The target was the DUF2218 domain-containing protein from Moraxella cuniculi.

Target sequence: MSQAVITTTDGLRIAKRLTNHWQHKFQISSLGDTGFVVHFPSAEVVLLPSADALQVEIRPVEGGSEPMDLAKLQSVVASHIDRMAGEVFDYQWHDA

Starting antibody Fv, numbered sequentially along each chain: VH: QVQLVQSGAEVKKPGSSVKVSCKASGGNFKNSVISWVRQAPGQGLEWMGWIRVYAGETNYAQKFQGRVIITADESSNTAYMELNSLKSEDTAVYYCAKPSKPKRDSSGNLHPYREQIWGQGTMVTVSS VL: DIVLTQTPLSLPVSLGDQASISCRSSQSLVDSDGVTFLHWYLQKPGQSPKLLIYKASNRASGVPDRFSGSGSGTDFTLKISRVEAEDLGVYFCSQTLDPPDVTFGAGTKLELK

All structures and outcomes described here were computational predictions, and none came from an assay.

The first design carried heavy P99M, replacing a CDR-H3 proline that lay against the target's V88 and D90. It was far inferior to the starting antibody by the score. No reliable complex emerged, perhaps because the loop needed proline's rigidity or had no room for methionine.

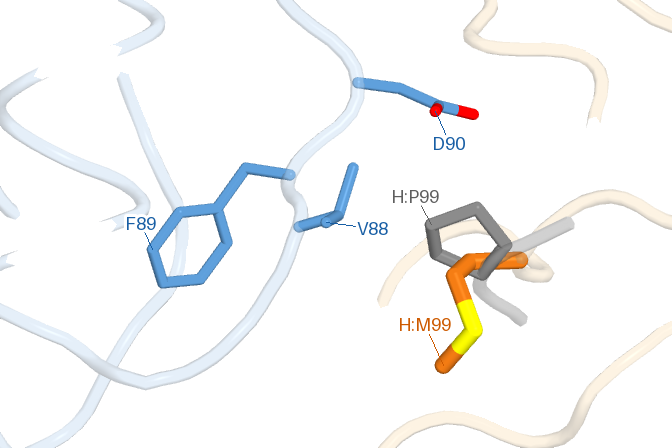
Heavy P99M, with the old side chain in gray, the new one in orange and target V88, F89 and D90 in blue. Throughout, dashed lines are the polar contacts of just the one model drawn; the text goes by what most predictions agree on, which may be fewer bonds.

Heavy R114L removed a CDR-H3 arginine that hydrogen-bonded to the backbone of target T7, rested on F89 and bonded to E87 through its own backbone. The score was essentially unchanged. Leucine only leaned on E87, but heavy Y113 picked up the E87 bond and the F89 contact, which may have compensated.

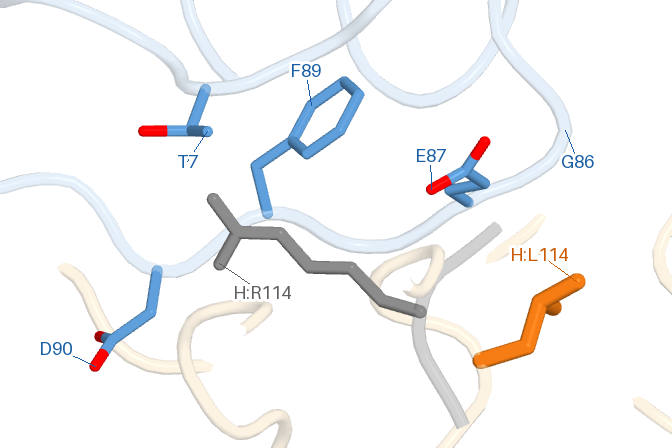
Heavy R114L beside target T7, E87 and F89.

Heavy E57N+P102N changed a CDR-H2 glutamate hydrogen-bonded to target S75 and a CDR-H3 proline resting on T7. The design was level with the running best. Heavy N57 only grazed S75, while heavy N102 kept the T7 contact and added a bond to its backbone, so loss and gain may have cancelled.

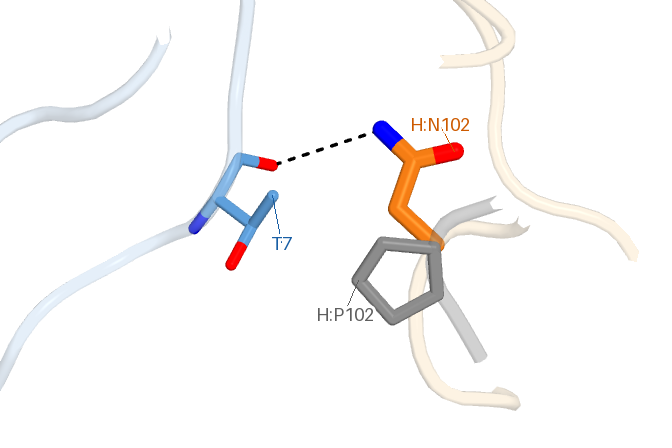
Heavy P102N beside target T7.

In CDR-H2, heavy Y54V shortened a tyrosine lying against target Q74 and W93. The score hardly moved. Valine touched target A71 instead and heavy N31 reached W93, suggesting that the ring was replaceable.

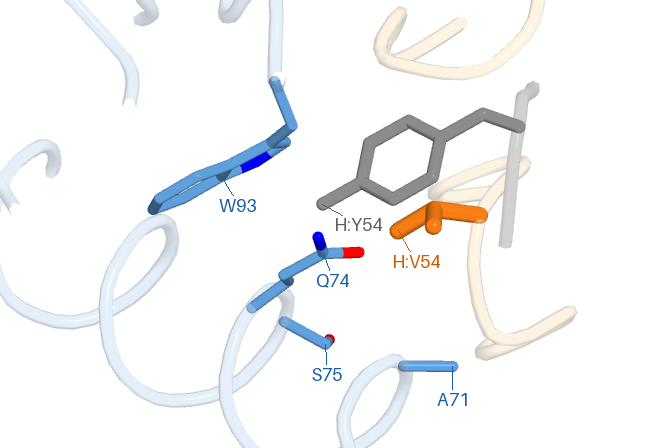
Heavy Y54V among target A71, Q74, S75 and W93.

Heavy Y113F took the hydroxyl off a CDR-H3 tyrosine that rested on target E87. This design also tied with the running best. Phenylalanine made the same contact, so the hydroxyl probably contributed little.

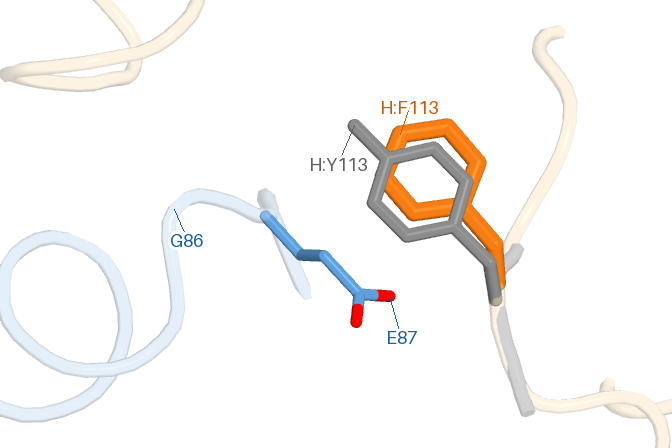
Heavy Y113F next to target G86 and E87.

Light F37G removed a CDR-L1 ring that covered target A85 and G86. By the score, it made no real difference. Glycine had no lasting contact, and a new bond from heavy Y54 to the backbone of target Q74 may have offset the loss.

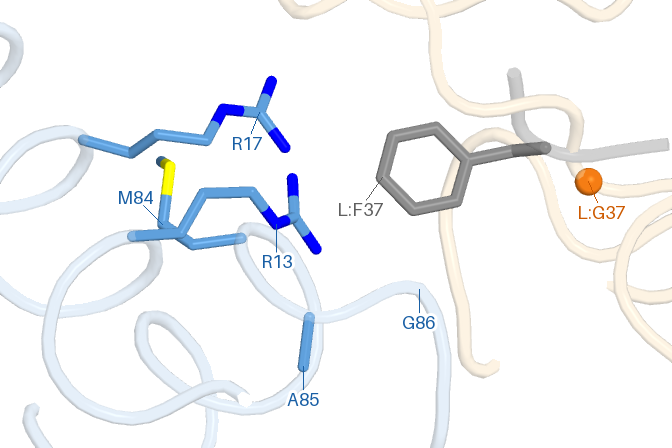
Light F37G near target A85 and G86.

The next design combined heavy L110F+light D98E. The CDR-H3 leucine had nestled against target T7, T8, T9 and D52, and the CDR-L3 aspartate had formed a salt bridge with R83. The pair was far inferior by the score, and its placement on the target was uncertain. Both side chains had grown, and this design alone could not separate their effects.

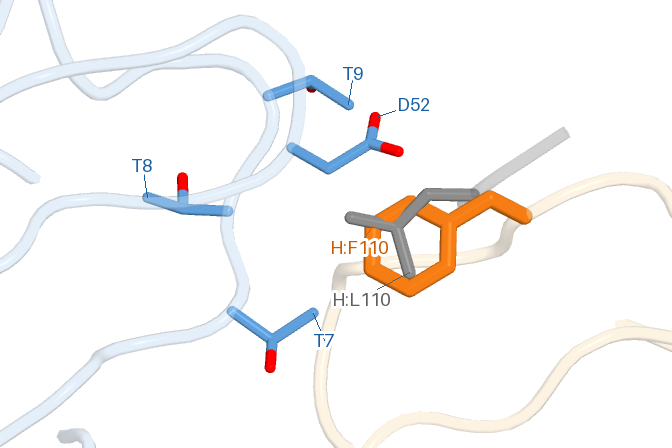
Heavy L110F beside target T7, T8, T9 and D52.

Heavy L110Y put tyrosine in place of the same leucine against target T7 to T9 and D52. The result was far inferior to the running best, again without a dependable binding mode. An aromatic ring was probably too large or too flat for this site, which could also explain the phenylalanine result.

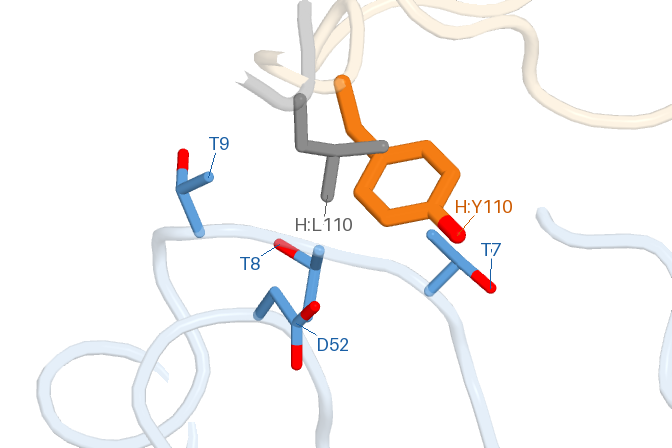
Heavy L110Y beside target T7, T8, T9 and D52.

Heavy W50F trimmed a CDR-H2 tryptophan that only brushed target S79. The design was far superior by the score and became the running best. Phenylalanine made no persistent contact itself, and heavy P99 lost target V88. However, the backbone of heavy V33 now bonded to target D90, while heavy R52 bonded to the F89 backbone and lay against Y91. The smaller ring probably let its neighbours settle against this stretch.

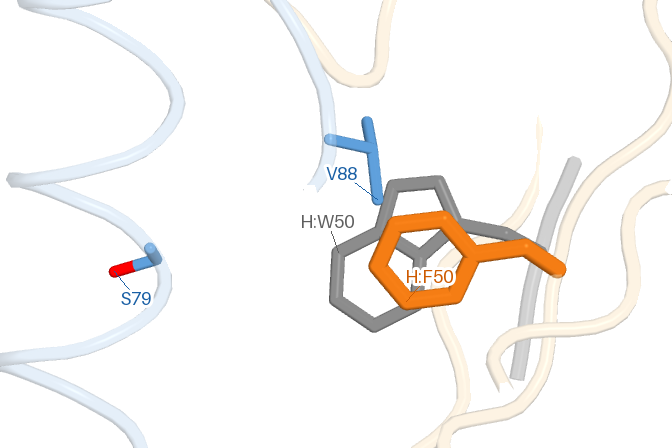
Heavy W50F near target S79 and V88.

On that background, heavy R52L replaced the CDR-H2 arginine that paired with target D82, bonded to the F89 backbone and touched A78 and Y91. It proved inferior by the score. The antibody bound in a different predicted orientation, with leucine against target S79 and D82. Arginine's charge and hydrogen bonding had probably helped fix the earlier arrangement.

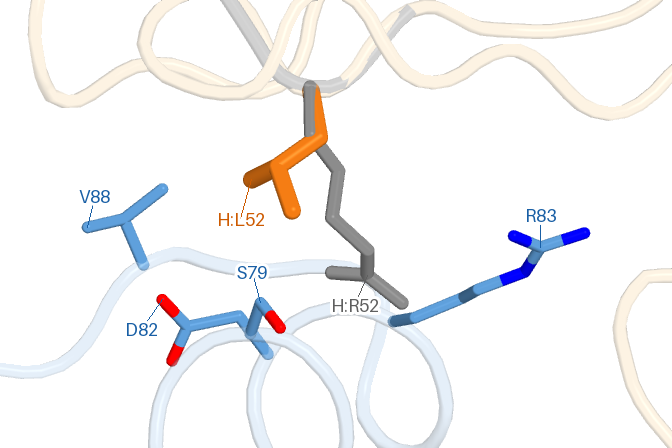
Heavy R52L with target S79, D82, R83 and V88, the old binder superimposed on the new pose.

Light T96H exchanged a CDR-L3 threonine hydrogen-bonded to the backbone of target G86. The score stayed about where it was. Histidine scarcely reached G86, but heavy N31 gained a backbone bond with target Y91 and light D33 a salt bridge with R17, possibly making up the difference.

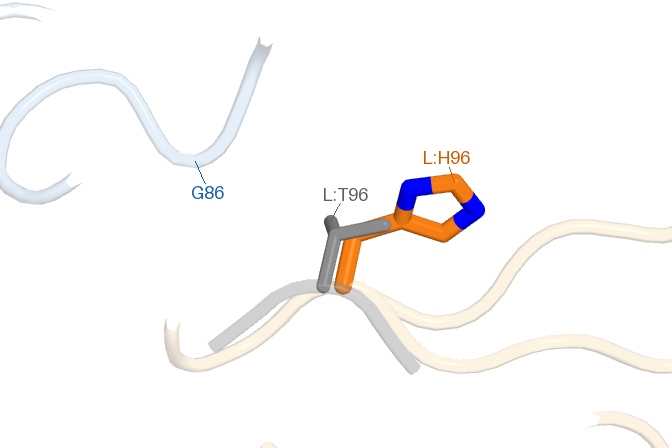
Light T96H next to target G86.

Light D33I replaced a CDR-L1 aspartate that lay against target R13 and R17 and formed a salt bridge with R13. By the score it was far inferior, and no trustworthy complex was predicted. A branched hydrocarbon was probably a poor partner for these charged arginines.

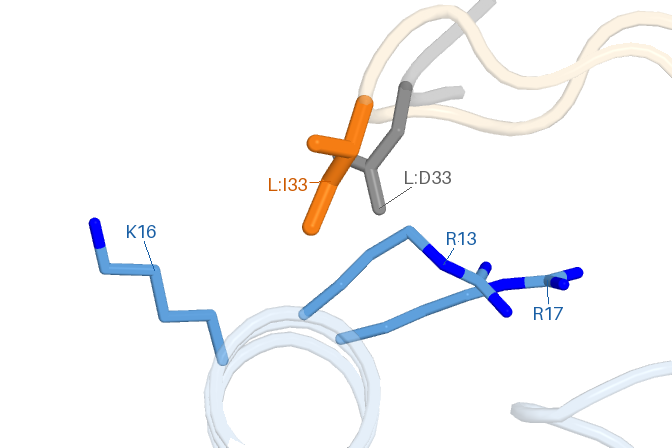
Light D33I facing target R13, K16 and R17.

Nearby, light D31Q neutralised an aspartate that formed salt bridges with both target R13 and R17. The design was superior by the score and became the running best. Glutamine hydrogen-bonded to both arginines and to the backbone of target R83, and heavy Y54 gained a bond to the Q74 backbone. The longer amide, able to donate as well as accept hydrogen bonds, apparently made up for the lost charge.

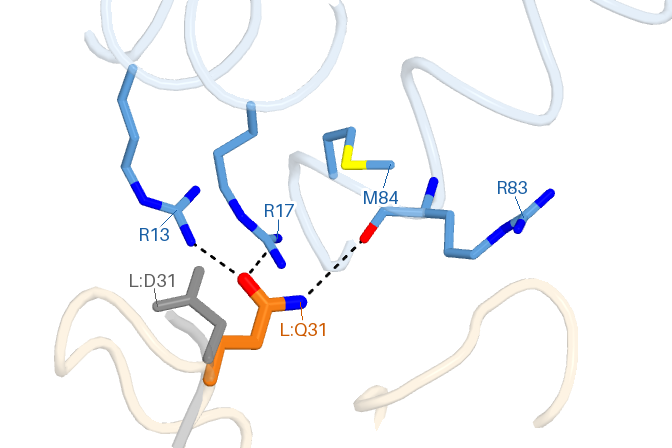
Light D31Q among target R13, R17 and R83.

Heavy K98I removed the CDR-H3 lysine that formed a salt bridge with target D90. This was far inferior to the running best. Isoleucine found no stable contact, and the bonds from heavy V33 to target D90 and heavy R52 to F89 also disappeared. The salt bridge probably anchored that whole network.

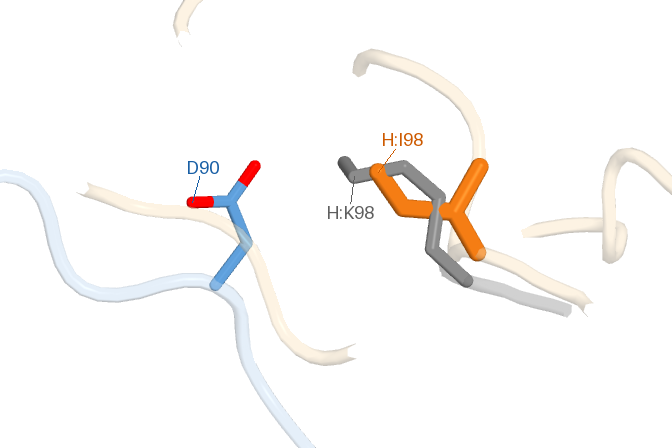
Heavy K98I beside target D90.

Light D98Q replaced the aspartate paired with target R83. The design scored on a par with the running best. Glutamine did not hold on to the target, so this salt bridge appeared dispensable. That pointed further toward heavy L110F as the trouble in the earlier pair, although light D98E was never tried alone.

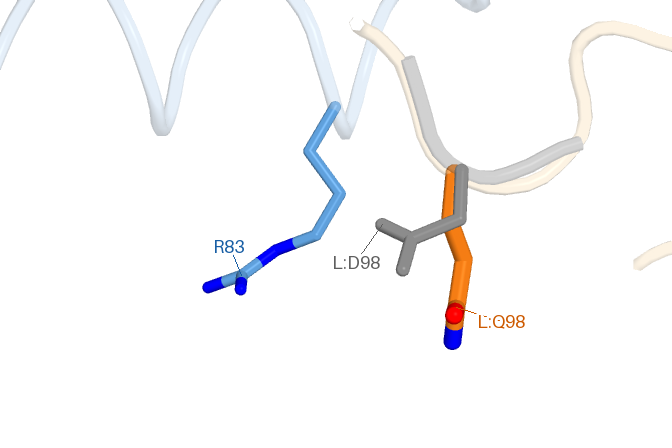
Light D98Q near target R83.

Light P100F enlarged a CDR-L3 proline that just skimmed target V88. The score was much the same. The ring spread over target S79, D82, R83 and V88, and the contacts did not explain why this added surface brought no benefit.

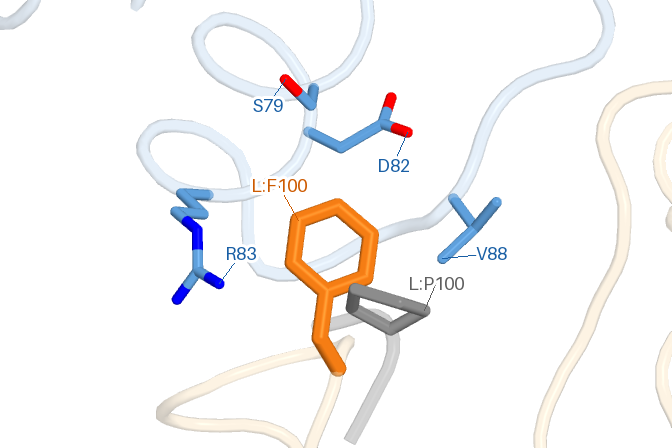
Light P100F among target S79, D82, R83 and V88.

Heavy N109R+P112N changed two CDR-H3 residues, an asparagine with no regular target contact and a proline that lightly touched T9 and E87. The pair was superior by the score and was kept. Heavy R109 stayed clear of the target, and heavy N112 only brushed T8, T9, D10 and E87. Elsewhere, hydrogen bonds formed from heavy N31 to target Q92, from the heavy R114 backbone to E87 and from light S32 to R17, while heavy Y54 lost its Q74 bond. The benefit may have come indirectly through loop shape, and neither mutation could be credited alone.

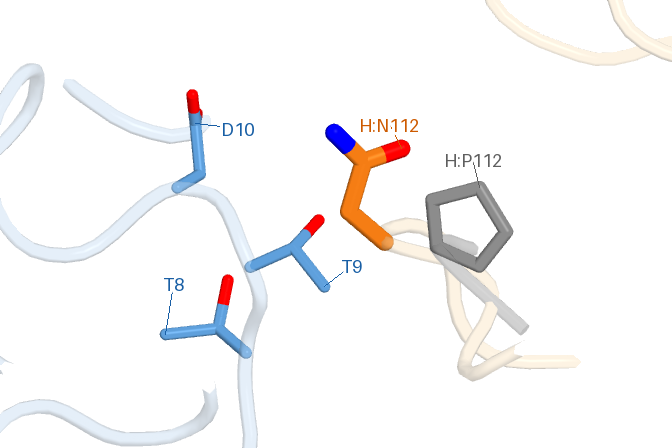
Heavy P112N beside target T8, T9 and D10.

The best design overall carried heavy W50F+N109R+P112N and light D31Q. It was far superior to the start by the score, with a confidently predicted interface in which heavy F50 now touched target V88.

Final sequence: VH: QVQLVQSGAEVKKPGSSVKVSCKASGGNFKNSVISWVRQAPGQGLEWMGFIRVYAGETNYAQKFQGRVIITADESSNTAYMELNSLKSEDTAVYYCAKPSKPKRDSSGRLHNYREQIWGQGTMVTVSS VL: DIVLTQTPLSLPVSLGDQASISCRSSQSLVQSDGVTFLHWYLQKPGQSPKLLIYKASNRASGVPDRFSGSGSGTDFTLKISRVEAEDLGVYFCSQTLDPPDVTFGAGTKLELK

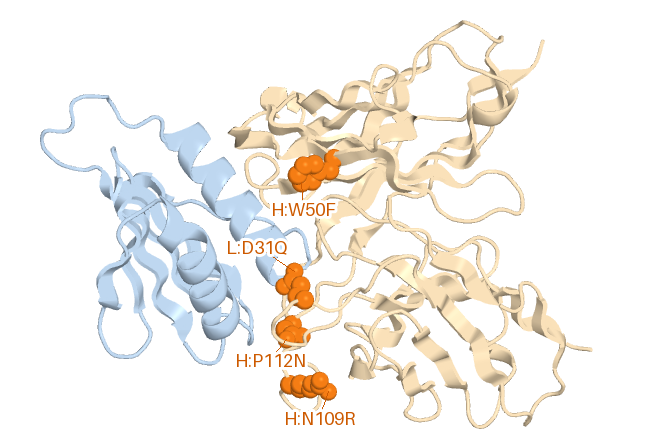
The final complex, with the target in pale blue, the binder in pale orange and the side chains that differ from the start as orange spheres.

The predictions favored a binder that gripped the target's V88 to Y91 stretch, with a lysine at heavy 98 for D90 and an arginine at heavy 52 for D82 and the F89 backbone. Around these, they preferred proline to methionine at heavy 99 and phenylalanine to tryptophan at heavy 50. The target's T7 to T9 and D52 patch suited leucine at heavy 110 rather than an aromatic ring. Target R13 and R17 called for polar partners, an aspartate at light 33 and a glutamine at light 31. Heavy 54, 113 and 114 and light 37, 96, 98 and 100 each tolerated the substitution tried, without gain. The changes to avoid for predicted binding were extra bulk at heavy 99 or 110 and hydrophobic replacements for the charges at heavy 52, heavy 98 and light 33.